# Substitutions in a nanobody designed against a Kaustia mangrovi DUF3572 protein

The target was the DUF3572 domain-containing protein from Kaustia mangrovi.

Target sequence: MRKTTAMTAESAEILALRALQFLASDPERLGRFLAATGTGPEDLKARAGDPTFLGSVLDHLLQDESLIFLFAETENISPATPEAARRMLPGGLPLAEG

Starting nanobody, numbered sequentially along the chain: QVQLVESGGGLVQTGGSLRLSCAASGRTSEIIVIGWFRQAPGKEREFVSSISLILGWTFYANSVKGRFTISRDNAKNTVYLQMNSLKAEDTAVYYCAAKFGPLRGREDPEKYDYWGQGTQVTVSS

Predicted structure:
């Protein structure tokens, strides 16, 4: 109970890495992410350590409520957690979409 | 806690091969990266290779790329380093290490949380 920690920059990076795995486990999800961000498949490995890129992974998730729901179920976390993680990562991209 | 135990070191001729093993036990589900480092006498510990346990992606120092291969056996919590085409400059104590933090800093030994005892690799002509 009290072991629930506040979101940190490092835990946000780890969550974003797990989100990247979630997208990569499904070819359609990965393809949409790569197309939306202009990222080549060969670039994923090089950029997975970059917190700015990891922020873009969460941005993609946050633009699609069904992706948020599925990811949160997969990780057994609150659907609000990805947004909290995004705020801890660089890039300053706006959250939100309808 | 995590314990890491290396094995597979030894004496080998130039051009030969060895396979190192890193067996992990304890709270292994929280490990993000397993890395191999090496230290020759009088030198600092240097990055050799790492593998992301989340994504399965592998990374190599330029000096070993094409000769060394890191892999894992998910069922046994064991990571391997296959070392081919060995050279005298590969002589060192090889360490495996576990990182609980993010993927960035995977080449920096100071970012790793747990270390094995090391296994000696000696390459002779």
């Amino acid at each position: 109970m009290r072991k629930t920690t506040a979101m940190t920059a490092e835990s946000a990076e780890i969550l974003a890495l797990r989100a990247l795995q979630f997208l990569a486990s499904d070819p359609e999800r990965l393809g949409r992410f790569l197309a939306a961000t202009g990222t080549g498949p060969e670039d994923l490995k090089a950029r997975a350590g970059d917190p700015t890129f990891l922020g873009s992974v969460l941005d993609h998730l946050l633009q699609d409520e069904s992706l948020i729901f599925l990811f949160a179920e997969t990780e057994n976390i609150s659907p609000a957690t990805p947004e909290a993680a995004r705020r801890m990562l660089p890039g300053g991209l706006p959250l939100a979409e309808g | 806690q995590v314990q890491l135990v290396e094995s597979g070191g030894g004496l080998v001729q130039t051009g030969g091969s060895l396979r190192l093993s890193c067996a992990a036990s304890g709270r292994t589900s929280e490990i993000i990266v397993i890395g191999w480092f090496r230290q020759a006498p009088g030198k600092e510990r240097e990055f050799v290779s790492s593998i992301s346990l989340i994504l399965g992606w592998t990374f190599y120092a330029n000096s070993v790329k094409g000769r060394f291969t890191i892999s894992r056996d998910n069922a046994k919590n064991t990571v391997y380093l296959q070392m081919n085409s060995l050279k005298a400059e590969d002589t060192a104590v090889y360490y495996c290490a576990a990182k609980f933090g993010p993927l960035r800093g995977r080449e920096d030994p100071e970012k790793y949380d747990y270390w094995g005892q090391g296994t000696q690799v000696t390459v002779s002509s």

Every structure and outcome here came from computational prediction, not from a bench measurement.

## G101S and L103W

The G101S/L103W variant showed sharply reduced predicted binding. In the starting binder's CDR3, Gly101 had grazed target Glu10 and Ile14, while Leu103 rested against target Leu17 and Ala48. The variant could not be placed reliably on the target. Both substitutions added bulk near the interface, so crowding was plausible, but neither could be blamed individually.

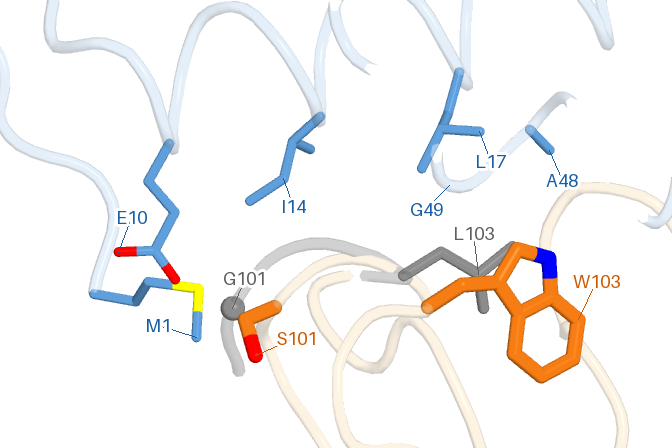
G101S and L103W near target Glu10, Ile14, Leu17 and Ala48, with old side chains in gray, new ones in orange and target residues in blue. Here and below, any dashes link polar atoms that lie close in one sampled model; only those that persist from model to model count as bonds in the text.

## I54P and R106Y

Computationally, the binder carrying I54P and R106Y bound more favorably than the starting design. In CDR2, Ile54 had touched target Leu17, Arg18 and Gln21. Proline kept only the Leu17 contact and the backbone hydrogen bond to Gln21. Binder position 106 made no lasting target contact as arginine or tyrosine. Proline may have stiffened the loop in a useful shape, but the contacts did not explain the gain or assign it to either substitution. Both entered the baseline.

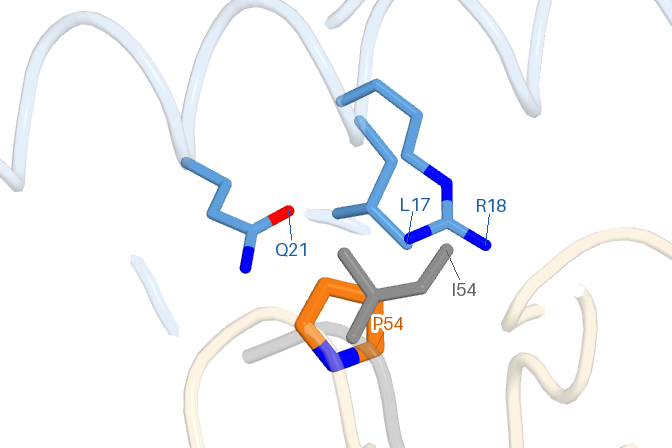
I54P beside target Leu17, Arg18 and Gln21.

## F100R

With F100R, modelled binding diminished. This CDR3 position only brushed target Ile14 before and after, so the contacts offered no explanation. The phenylalanine ring may have supported the loop in a way that a flexible, charged arginine could not.

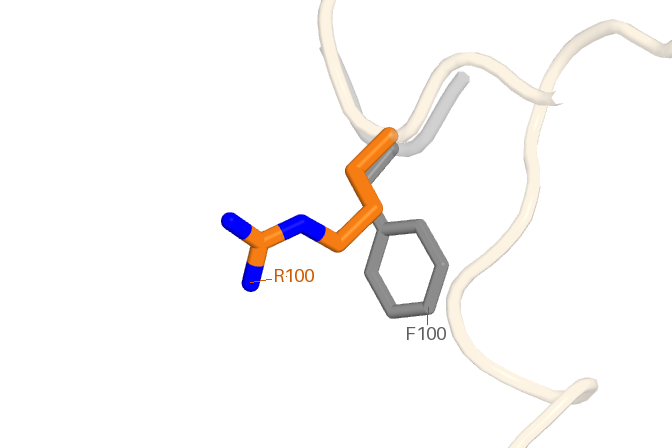
F100R, with no target residue close enough to be drawn.

## I32M

I32M was expected to weaken binding. Ile32 in CDR1 had sat against target Ile14, and methionine kept that contact while also reaching target Leu17. Touching more of the target did not help, perhaps because a compact, branched side chain fitted this hydrophobic patch with less loss of freedom than a long, flexible one.

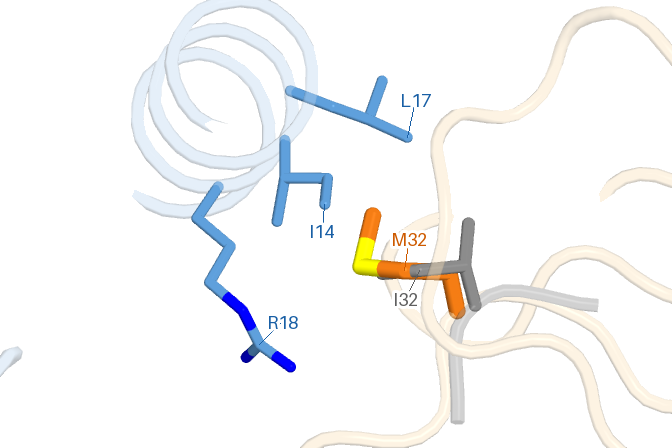
I32M near target Ile14, Leu17 and Arg18.

## L103M and R104D

The L103M/R104D variant showed a large drop in predicted binding. In the baseline, binder Leu103 touched target Ala48, and Arg104 lay against target Glu13, Gly49 and Pro51, forming a salt bridge with Glu13. No dependable bound arrangement emerged for the variant. Aspartate would have put a negative charge near that glutamate, a likely penalty, although L103M could also have contributed.

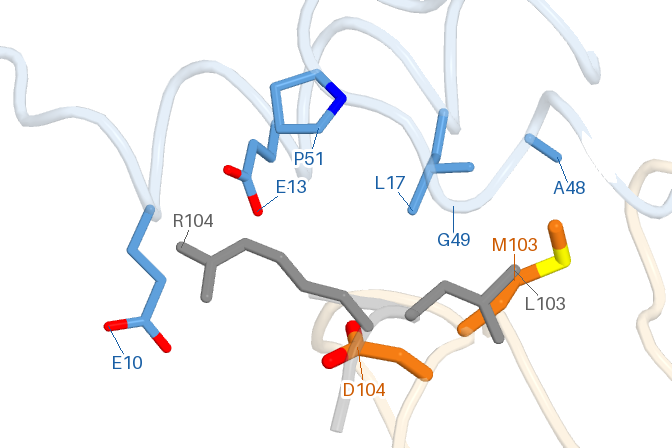
L103M and R104D with target Glu13, Ala48, Gly49 and Pro51.

## F100L and R104K

In the model, the binder carrying F100L and R104K bound less favorably than the baseline. Leu100 skimmed target Ile14 as phenylalanine had. Lys104 kept contact with target Gly49 but lost Pro51 and Glu13, including the salt bridge. This suggested that positive charge alone could not replace arginine's reach and broad guanidinium group, though the cost of F100L was not separated out.

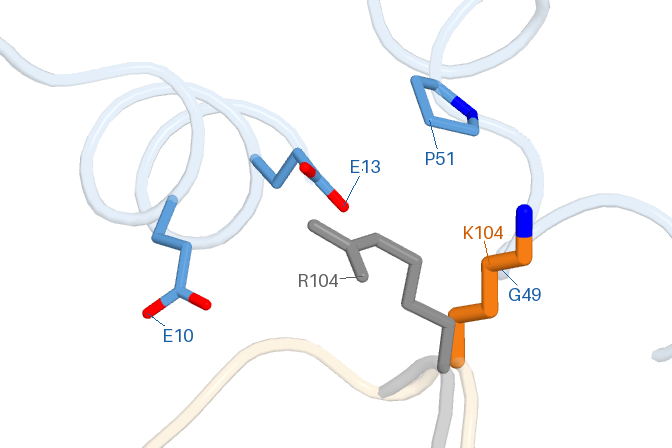
R104K near target Glu10, Glu13, Gly49 and Pro51.

## P54N

With P54N, computed binding fell steeply. Binder Pro54 had contacted target Leu17 and made a backbone hydrogen bond to Gln21. Asparagine leaned against Gln21 but kept neither interaction, and neighboring binder Leu55 lost contact with target Leu20. Replacing a rigid ring with a flexible, polar residue seemed to have disturbed this stretch of CDR2.

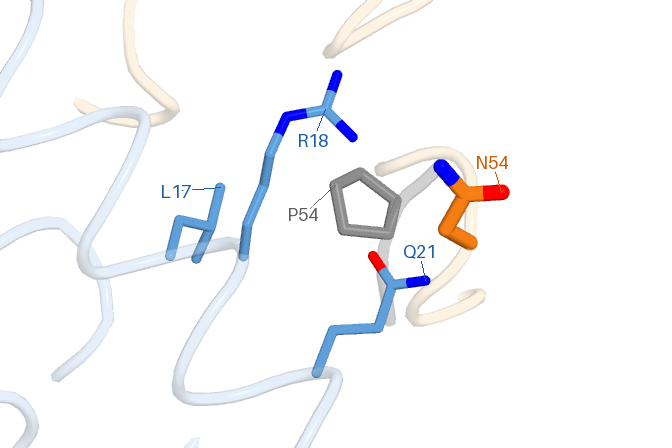
P54N alongside target Leu17, Arg18 and Gln21.

## S52L

S52L was expected to improve binding. The small, polar Ser52 in CDR2 had hardly reached target Leu17, whereas leucine packed against it, probably burying more hydrophobic surface. Elsewhere, binder Pro102 gained contact with target Ile14, Pro54 lost contact with target Leu17, and Arg104 stopped packing against target Glu13 while keeping the salt bridge. S52L joined I54P and R106Y in the baseline.

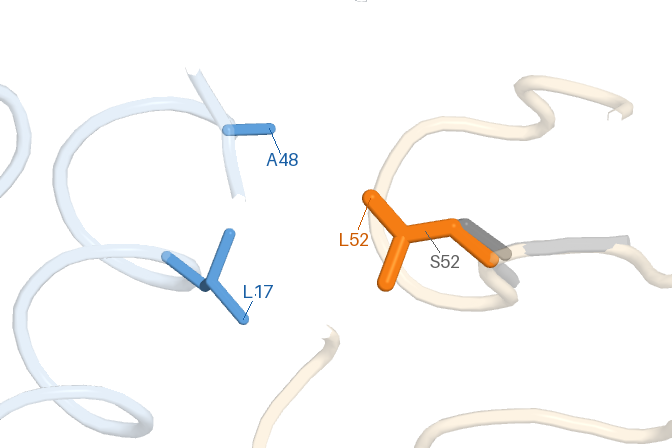
S52L with target Leu17 and Ala48.

## P102G

The P102G variant showed greatly reduced binding in the prediction. Pro102 in CDR3 had nestled against Glu10, Glu13 and Ile14 on a target helix, while glycine made only glancing contact with Glu13 and Ile14. Removing the ring took away packing surface and probably loosened the loop as well.

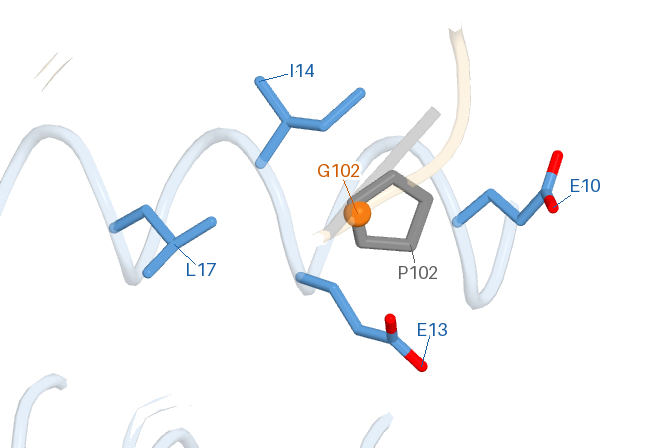
P102G facing target Glu10, Glu13, Ile14 and Leu17.

## F59R

Computationally, the binder carrying F59R bound unfavorably compared with the baseline. Phe59 in CDR2 had lain against target Lys45, and arginine traded that packing for a hydrogen bond to the lysine's backbone. An aromatic ring can cover the hydrocarbon part of a lysine side chain. The new bond apparently did not repay the lost packing, and the like charges may have added a cost.

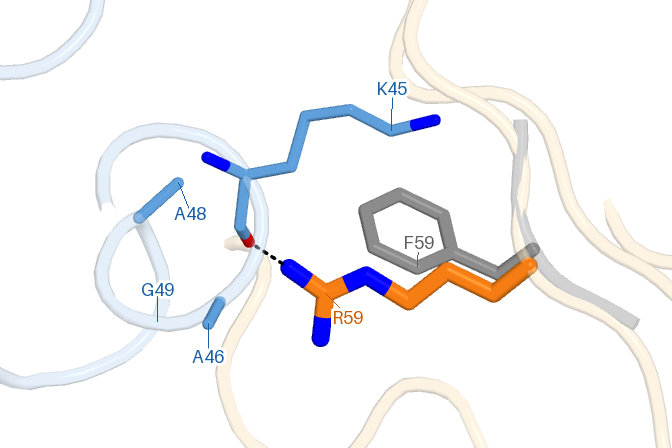
F59R near target Lys45, Ala46, Ala48 and Gly49.

## F100Y

With F100Y, predicted binding was roughly preserved. Tyrosine, like phenylalanine, only grazed target Ile14. Set beside F100R, this suggested that binder position 100 suited a phenyl-sized ring and tolerated an added hydroxyl. The baseline kept Phe100.

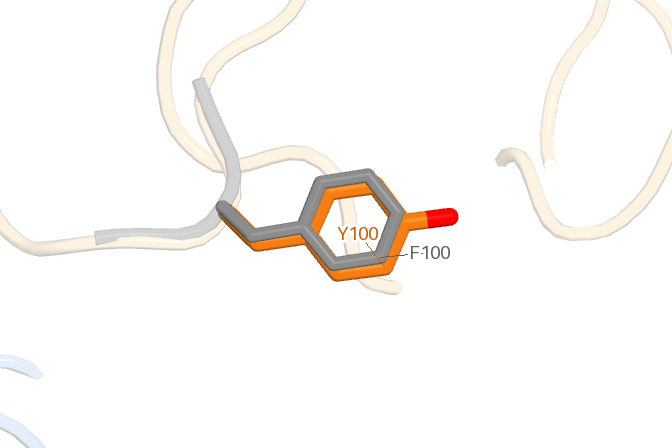
F100Y, with no target residue near enough to appear.

## I32Y

I32Y was predicted to weaken binding. Both side chains at this binder position rested on target Ile14, so no lost contact accounted for the result. Together with I32M, it hinted that the site preferred isoleucine's compact shape to either a longer chain or a bulky ring.

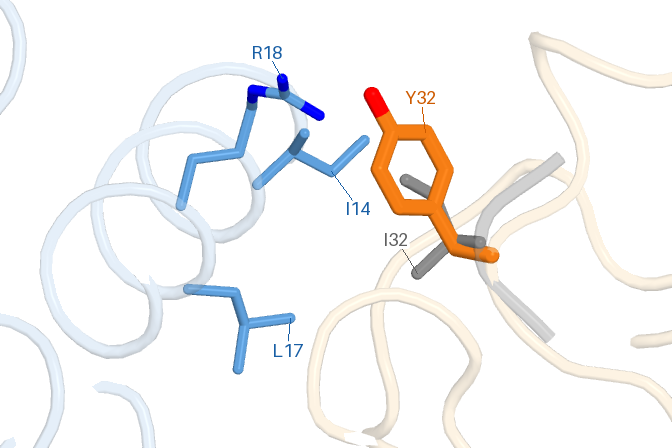
I32Y beside target Ile14, Leu17 and Arg18.

## W57I and G101F

The W57I/G101F variant showed far weaker modelled binding. Binder Trp57 had spanned target Leu20, Leu44, Lys45 and Ala48, while Gly101 lightly touched target Ile14. The variant's position on the target was too uncertain to read new contacts. Isoleucine may have been too small to cover the tryptophan's patch, and phenylalanine too large for the glycine's place, but the two effects were not separated.

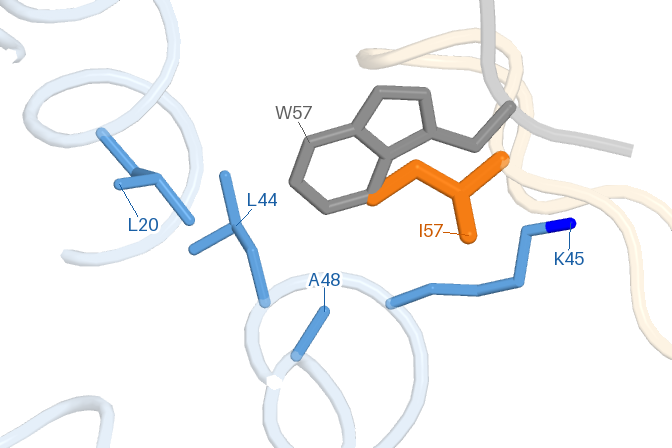
W57I among target Leu20, Leu44, Lys45 and Ala48.

## T58L and F100W

The binder carrying T58L and F100W was computed to bind much less favorably than the baseline. Binder position 58 kept its backbone hydrogen bond to target Lys45, and position 100 still just brushed target Ile14, leaving the loss unexplained by contacts. Either larger side chain might have strained its own loop.

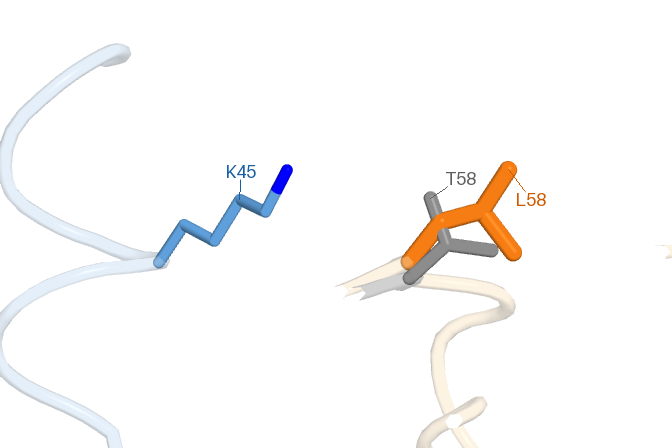
T58L next to target Lys45.

## L55I

With L55I, predicted binding diminished markedly. Isoleucine contacted target Leu20 and Gln21 just as binder Leu55 had, but over in CDR3, Pro102 lost contact with target Ile14. Isoleucine branches closer to the backbone than leucine, and that difference may have shifted how the whole binder sat, despite the identical size and similar chemistry.

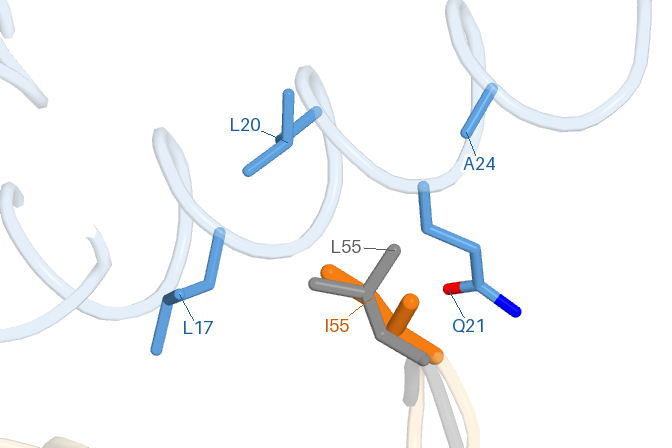
L55I with target Leu17, Leu20, Gln21 and Ala24.

## P102R

P102R was expected to weaken binding severely. Binder Pro102 had fitted against target Glu10, Glu13 and Ile14, and the arginine variant gave no trustworthy complex. The nearby glutamates might have seemed inviting for a positive charge. Taken with P102G, however, the result pointed to a need for proline's shape and backbone constraint.

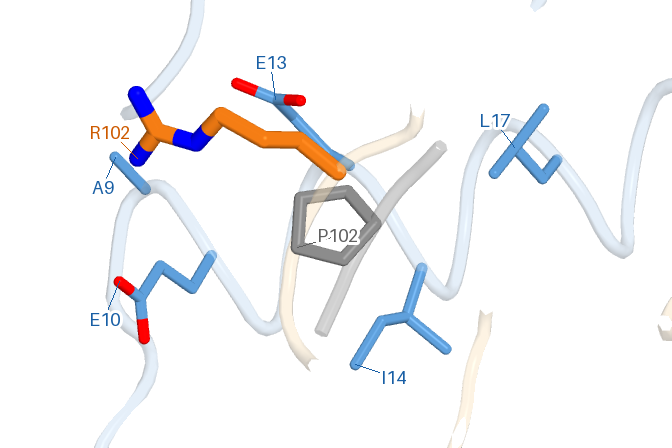
P102R near target Glu10, Glu13, Ile14 and Leu17.

## F59S and R104Y

The F59S/R104Y variant showed a steep loss of predicted binding. Binder Phe59 had covered target Lys45, and Arg104 had paired with target Glu13 while touching Gly49 and Pro51. The variant had no reliable placement. Serine offered little packing surface and tyrosine could not form the salt bridge, so either or both may have been responsible.

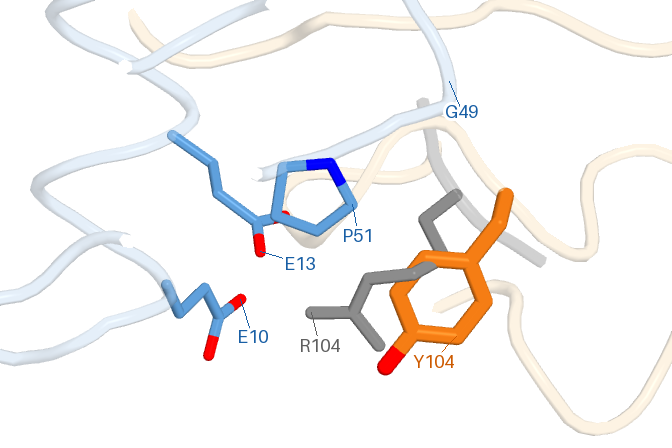
R104Y beside target Glu10, Glu13, Gly49 and Pro51.

## E30D and L55I

Computationally, the binder carrying E30D and L55I bound far less favorably than the baseline. Position 30 in CDR1 had no persistent target contact with either acid, and binder Ile55 still met target Leu20 and Gln21. The contacts did not reveal a cause, but L55I alone had produced a large loss, making it the likelier source.

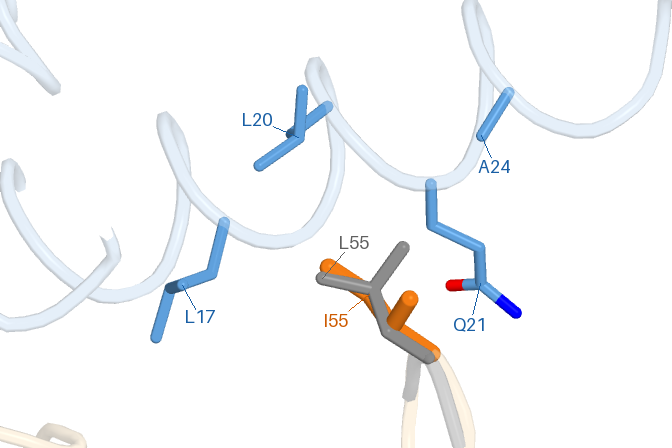
L55I facing target Leu17, Leu20, Gln21 and Ala24.

## E30K

With E30K, modelled binding stayed about the same. Neither glutamate nor lysine at this binder position engaged the target consistently, which probably explained why a charge reversal mattered so little. The substitution was not carried forward.

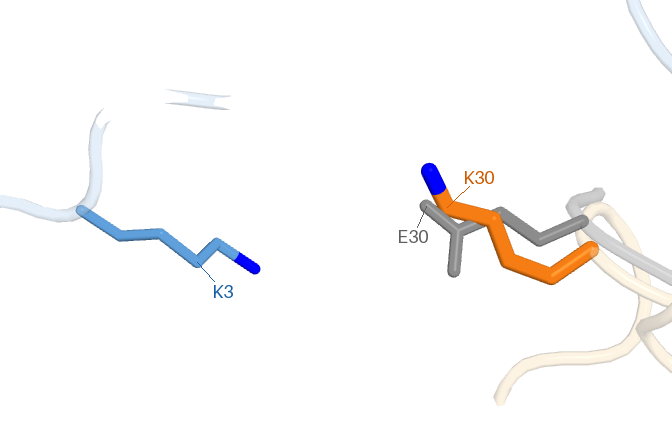
E30K with target Lys3.

## The best design and what the target favored

The best design carried S52L, I54P and R106Y. It was predicted to bind far better than the starting nanobody, and its interface was modelled with confidence.

Final sequence: QVQLVESGGGLVQTGGSLRLSCAASGRTSEIIVIGWFRQAPGKEREFVSSILLPLGWTFYANSVKGRFTISRDNAKNTVYLQMNSLKAEDTAVYYCAAKFGPLRGYEDPEKYDYWGQGTQVTVSS

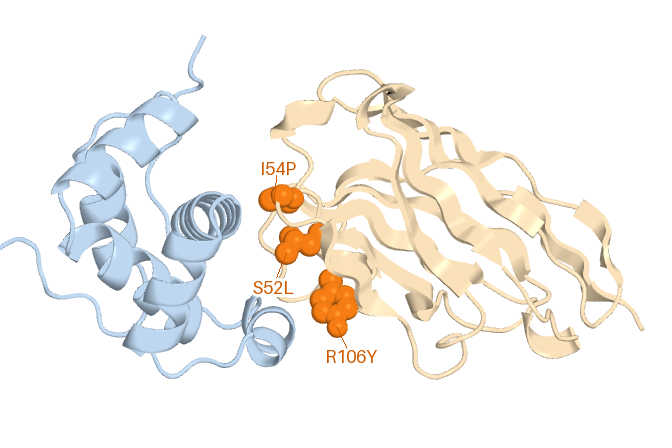
The whole final complex, with the target in pale blue, the binder in pale orange and the side chains changed by S52L, I54P and R106Y as orange spheres.

The predictions favored closely fitted hydrophobic side chains along the target's helical surface: binder Ile32 against Ile14, Leu52 against Leu17, and Leu55 against Leu20 and Gln21. Leucine at 52 was the only gain traced to a single substitution. Binder Pro54 held a backbone hydrogen bond to target Gln21 and fared much better than asparagine, though its original benefit was never separated from R106Y.

Around target Lys45, the favored design used aromatic packing from Trp57 and Phe59 and a backbone hydrogen bond from Thr58, with Trp57 also reaching target Leu20, Leu44 and Ala48. In CDR3, the predictions favored proline at 102 against target Glu10, Glu13 and Ile14, leucine at 103 against Ala48 and Gly49, and arginine at 104 to pair with Glu13 while touching Gly49 and Pro51. Binder positions 57, 58, 101, 103 and 104 were changed only in double variants, so their individual preferences remained less certain.

The predictions argued against longer or bulkier residues at binder position 32, isoleucine at 55, arginine at 59 or 100, and giving up either proline. More tentatively, they disfavored enlarging Gly101 or replacing Trp57, Leu103 or Arg104. Tyrosine at 100 and lysine at 30 were tolerated without a gain. Overall, side-chain fit and loop shape appeared to matter more to this target than added charge or reach.